Side-chain swaps in a minibinder against human FAM136A

The target is FAM136A, a small human mitochondrial protein. Its site is a long, mostly helical surface where nonpolar side chains lie among glutamates, glutamines and histidines.

Target sequence: AELQQLRVQEAVESMVKSLERENIRKMQGLMFRCSASCCEDSQASMKQVHQCIERCHVPLAQAQALVTSELEKFQDRLARCTMHCNDKAKDSIDAGSKELQVKQQLDSCVTKCVDDHMHLIPTMTKKMKEALLSIGK

Starting binder sequence: GLSVEQRAQKLYDEIVKSYEELADKFERAIRKLDHLSDDEKSEIIRKFKRLLRNHFRNFAAQLAERIFPHLGV

Co-folded model of the target and the binder:
Amino acid sequence: AELQQLRVQEAVESMVKSLERENIRKMQGLMFRCSASCCEDSQASMKQVHQCIERCHVPLAQAQALVTSELEKFQDRLARCTMHCNDKAKDSIDAGSKELQVKQQLDSCVTKCVDDHMHLIPTMTKKMKEALLSIGK
Amino acid sequence: GLSVEQRAQKLYDEIVKSYEELADKFERAIRKLDHLSDDEKSEIIRKFKRLLRNHFRNFAAQLAERIFPHLGV
């Protein structure tokens, strides 16, 4: 379980760092330049400047929400898979199975959950990058 | 190496630092403008920092929580 948790953490962390470096950081730069441009219009009222700055932050907020929503979905799916493994282990103990055998079956079940979900990460990453590019338009 | 919790905290801190650096850069840019009063500059900087704080701190917390699932075993 501890090894599988580390595998998932490393894969998700790597994906998040890639998205931050390749997509989110660019959007931060656009938000910064957009916000600064709002302040350069000497004809704008302070109310107009504040509203302009608010609009500049929307794409970044949308991008951040997209990333956290997709991570939540991934984690929820994985959690349901491992909860099923726990339920099966509990049933086996209640039925009288030996603890060592149950632990080995639990470990195998969790490893399969992690393997299956880690195979989804490349497709998930591609989908997220495409959506992030669409937001930045 | 680092524990799962320590890596989560490190990621959180890196994102918060990114917010702080961007806020500082924006403040420096605004304070150079000639057509705005000091009070106007301060209002704009406060607005920008508030928006950043809300987005970056929430994002950092959610990422840290999502990278470290409890597998229940």

All structures and outcomes described here are computed predictions, and none comes from an experiment. The 73-residue binder lays two helices, their connecting loop and a tail along the site. Each candidate is made from the best design so far, the incumbent, and compared with it.

The first candidate is L22V/G72D. Binder L22, in the first helix, rests on target F32, while G72 in the tail makes a backbone hydrogen bond to target N86. Predicted binding is about the same. Valine still reaches F32, and aspartate finds no steady partner, suggesting that the N86 bond is dispensable.

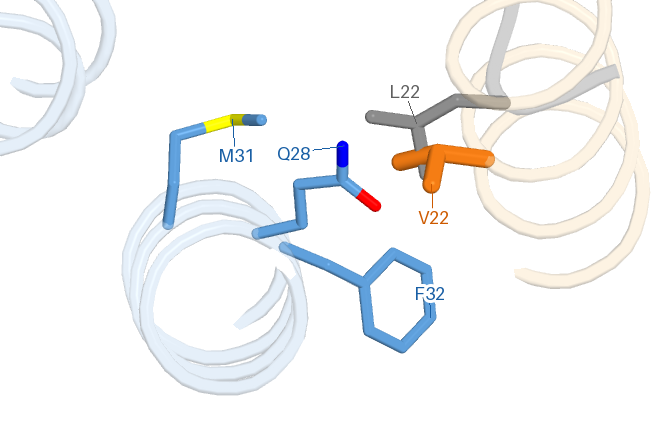
L22V near target Q28, M31 and F32, with the old side chain gray, the new one orange and target residues blue. Throughout, dashed lines are the polar contacts of just the one model drawn; the discussion ignores those that don't recur across predictions.

F59W/R66L alters the second helix. F59 lies against target Q64, V67 and T68, and R66 touches target L71 and Q75 and forms a salt bridge with E72. The pair leaves predicted binding essentially level. Tryptophan meets target I24 and Q64, while leucine gives up the salt bridge but keeps the backbone bond to Q75. The swaps may each be neutral, or may offset each other.

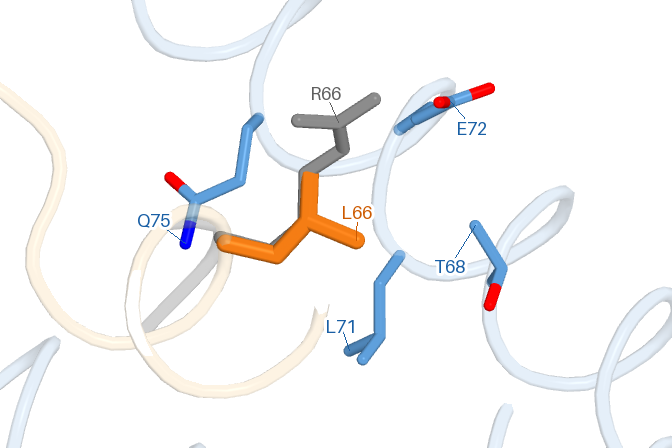
R66L beside target T68, L71, E72 and Q75.

I30F replaces a first-helix isoleucine that sits on target C39. Predicted binding is far weaker, and the binder can no longer be placed reliably. There are no new contacts to interpret, but the ring is probably too bulky for this spot.

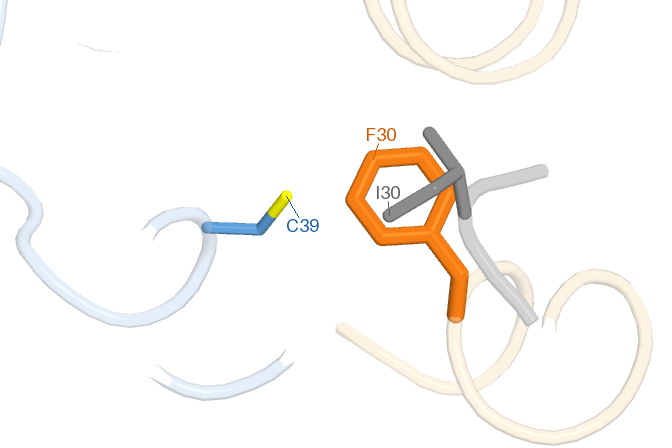
I30F beside target C39.

Next comes F56Y/R66L/I67F, all in the second helix. F56 contacts target Q28 and L60, R66 pairs with target E72, and I67 touches target V12 and E13. Little changes in predicted binding. Tyrosine adds a hydrogen bond to Q28, leucine again lacks the salt bridge, and the new phenylalanine lies on target Q9 and V12. The charge at binder position 66 appears to be optional.

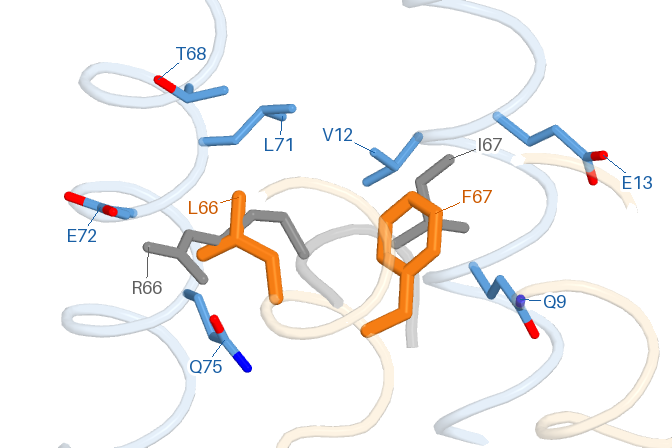
R66L and I67F with target Q9, V12, E13, T68, L71, E72 and Q75.

H35V/V73L changes the connecting loop and the tail. H35 hydrogen-bonds to the backbone of target C39 and touches target E40 and S42, while V73 meets target A1 and L106. This candidate is predicted to bind more weakly. The new valine only grazes C39, and leucine contacts target A1, Q4, Q5 and V110. Valine's side chain cannot replace the histidine's hydrogen bond, a plausible cause, though neither swap is tested alone.

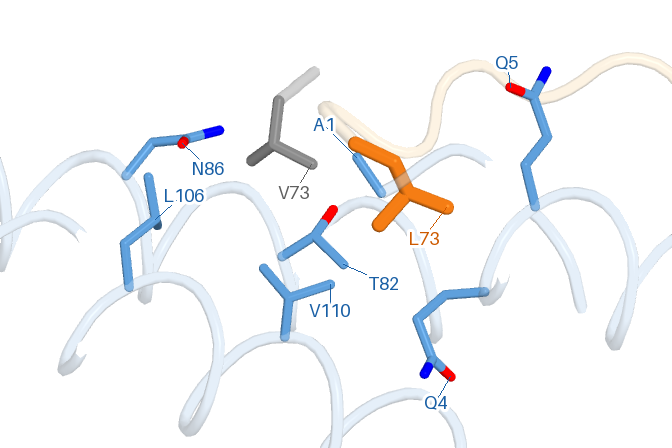
V73L among target A1, Q4, Q5, L106 and V110.

In L33K/F59L, the loop leucine starts on target C39 and the phenylalanine on target Q64, V67 and T68. The result is far weaker predicted binding. Lysine merely brushes target A36 and E40, and L59 retains only Q64. Both swaps remove nonpolar contact, so either or both could be responsible.

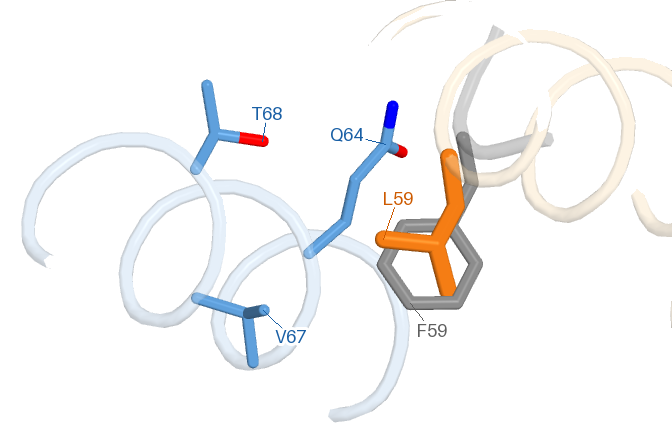
F59L beside target Q64, V67 and T68.

L52A/H55Q/F59W reworks the middle of the second helix. L52 rests on target M31 and H57, H55 hardly reaches target H57, A61 and Q64, and F59 covers target Q64, V67 and T68. Predicted binding is stronger, and this becomes the incumbent. Alanine makes little contact, but glutamine hydrogen-bonds to both the side chain and backbone of H57 and touches target L60. Tryptophan, whose ring carries an NH, bonds to target E20 and lies on I24, Q64 and V67. The new polar pairings may explain the gain, although no swap is isolated and F59W brings no net gain alongside R66L.

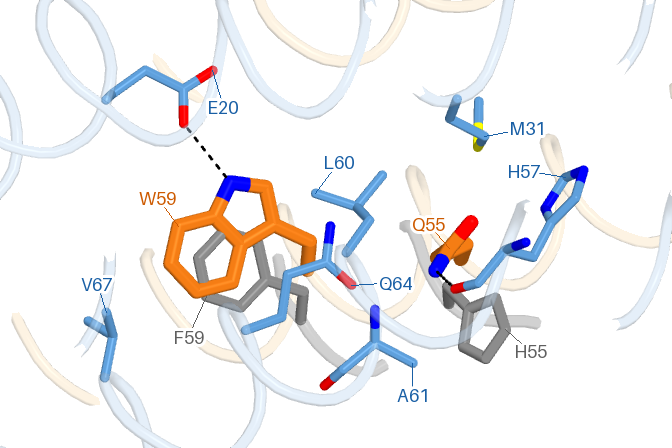
F59W and H55Q with target E20, H57, L60, Q64 and V67.

K25R/K47H replaces one lysine in each helix. K25 leans on target F32, while K47 touches target H50 and forms a salt bridge with E54. Predicted binding strengthens slightly, so both swaps are carried forward. Arginine stays on F32. Histidine hydrogen-bonds to E54 and the H50 backbone and also reaches target I53, so a closer fit may make up for the lost charge pair.

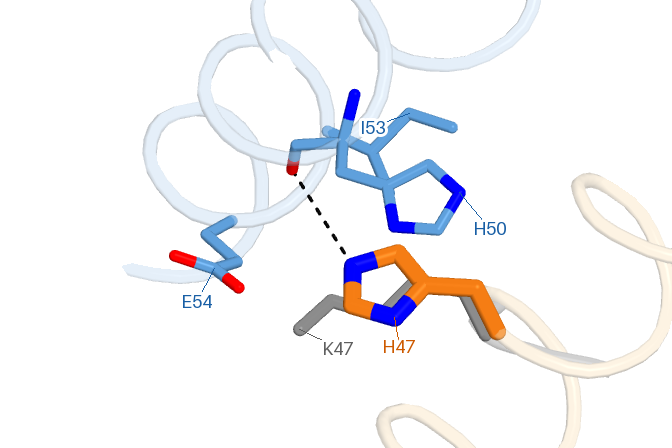
K47H beside target H50, I53 and E54.

P69G removes a tail proline that contacts target Q9, V12 and Q75 in the incumbent. Predicted binding holds steady, and the swap is not kept. Glycine scarcely meets the target, but neighboring binder F68 takes up a backbone bond to Q9, which suggests that the tail can rearrange to compensate.

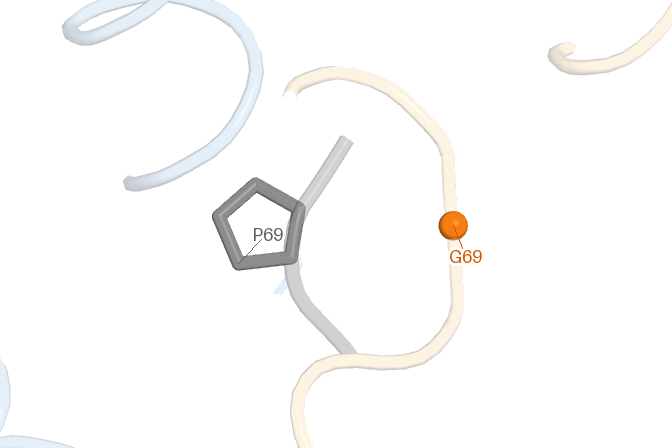
P69G, with the old binder laid onto the new pose.

F56G strips away a ring that now lies on target Q28 and M31. Slightly stronger predicted binding makes this the incumbent. Glycine has no lasting contact, but in the binder's first helix S18 gains a hydrogen bond to Q28, and Y19 settles on target Q28 and L60. Removing the ring probably lets that helix approach, which the earlier tyrosine would not allow.

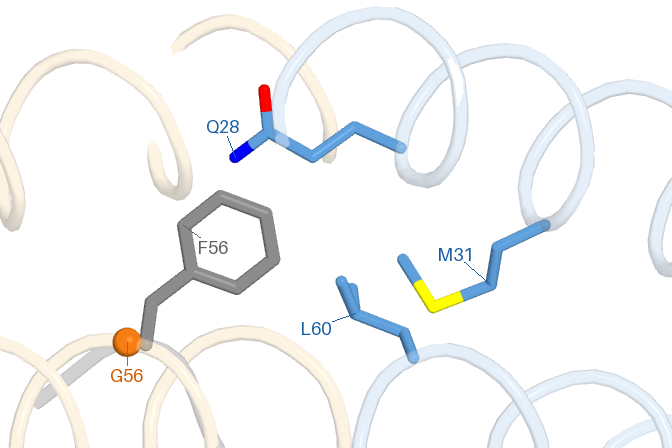
F56G near target Q28, M31 and L60.

W59M/I67Y/F68R spans the second helix and tail. W59 bonds to target E20 and covers I24, Q64 and V67; I67 touches target V12, E13 and V16; F68 rests on target Q9. Binding is predicted to be slightly weaker. Methionine loses E20 and V67, tyrosine bonds to E13 but leaves V12 and V16, and arginine only skims Q9. Reduced nonpolar contact and the missing E20 bond may both contribute.

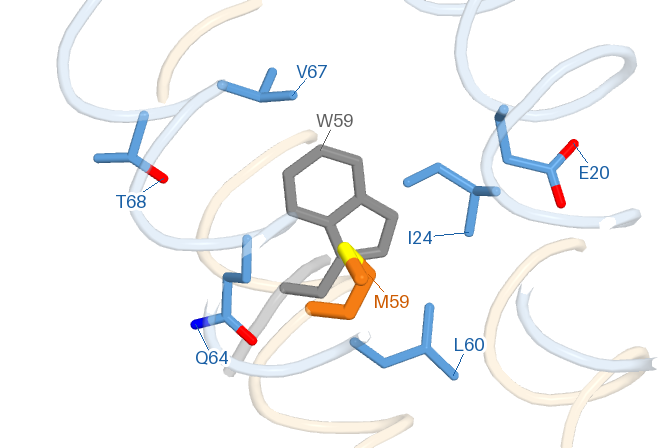
W59M among target E20, I24, Q64 and V67.

In L51Y/G72L, the second-helix leucine starts against target E54 and H57, and the tail glycine is just within reach of target N86. No appreciable shift in predicted binding follows, and the incumbent stays. Tyrosine bonds to E54, and the new leucine meets target Q5, V8 and L78. Binder H47, however, loses its hydrogen bonds, perhaps cancelling these gains.

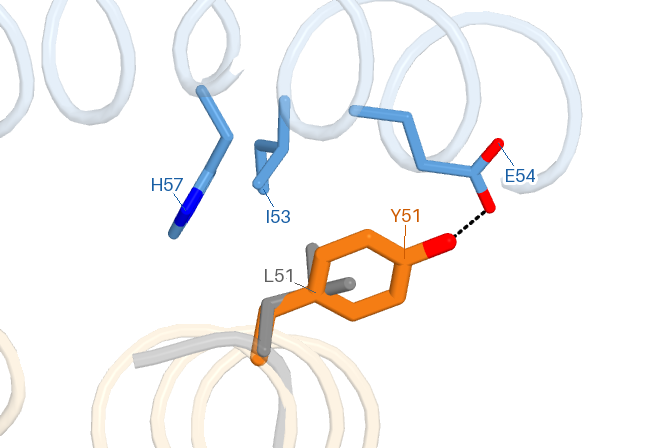
L51Y beside target I53, E54 and H57.

Y19H/R66H puts a histidine in each helix. Y19 lies on target Q28 and L60 and bonds to Q64, while R66 pairs with target E72 and touches T68, L71 and Q75. Predicted binding roughly matches the incumbent's, so neither swap is kept. H19 hydrogen-bonds to Q28 and H66 to E72, apparently adequate substitutes for the old contacts.

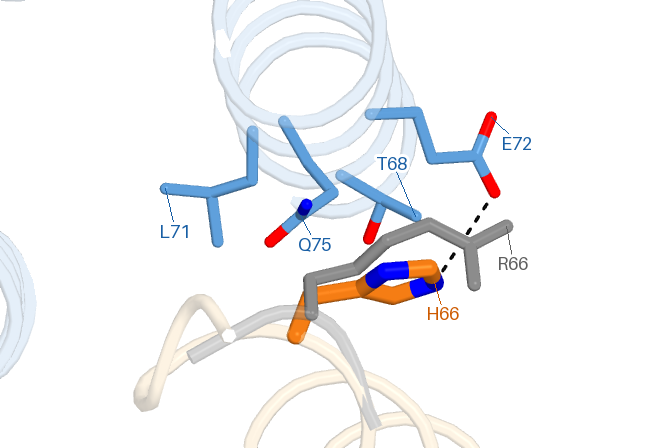
R66H beside target T68, L71, E72 and Q75.

A29Y/G72H enlarges two residues with only glancing contacts, first-helix A29 at target F32 and tail G72 at target N86. Predicted binding is much the same. Tyrosine reaches target A36 and bonds to target E40, while histidine lightly touches target E2. Binder Q55 loses a bond to target H57, but the contacts do not clearly explain the tie.

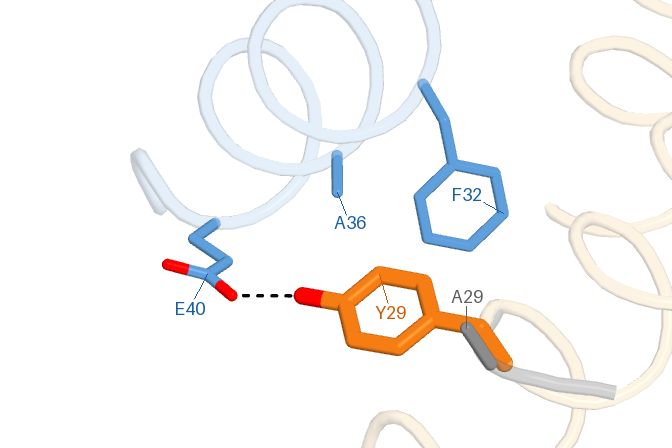
A29Y near target F32, A36 and E40.

The best design overall carries K25R/K47H/L52A/H55Q/F56G/F59W, and its predicted binding is far stronger than that of the start, with a confidently modelled interface.

Final binder sequence: GLSVEQRAQKLYDEIVKSYEELADRFERAIRKLDHLSDDEKSEIIRHFKRLARNQGRNWAAQLAERIFPHLGV

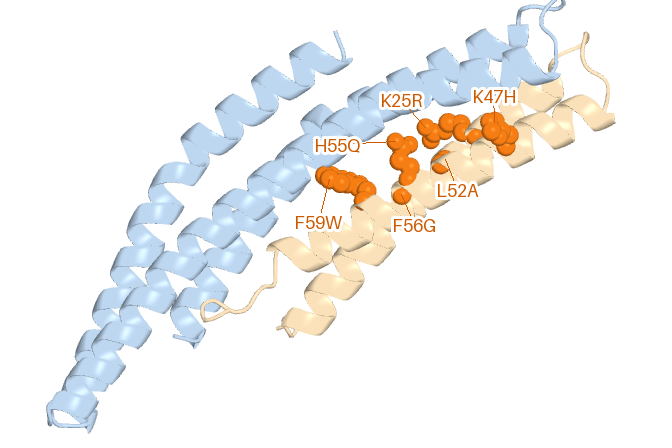
The final complex, with the target pale blue, the binder pale orange and side chains that differ from the start as orange spheres.

The predictions favor a binder that fits closely around target C39, with aliphatic side chains at binder positions 30 and 33 and a hydrogen-bonding histidine at 35. Binder F26, I44 and F48 add nonpolar contact nearby, though they are never varied. Along the second helix, the favored combination joins packing with hydrogen bonds: H47 against target H50 and E54, Q55 against target H57, and W59 against target E20, I24 and V67. Glycine at binder position 56 is slightly preferred to phenylalanine, apparently leaving room for binder S18 and Y19.

Binder positions 66, 69 and 72 tolerate varied side chains without predicted benefit. The clearest thing to avoid is a bulky ring at position 30. Judging from combined swaps, the predictions also disfavor lysine at 33, valine at 35, and leucine or methionine in place of the aromatic ring at 59.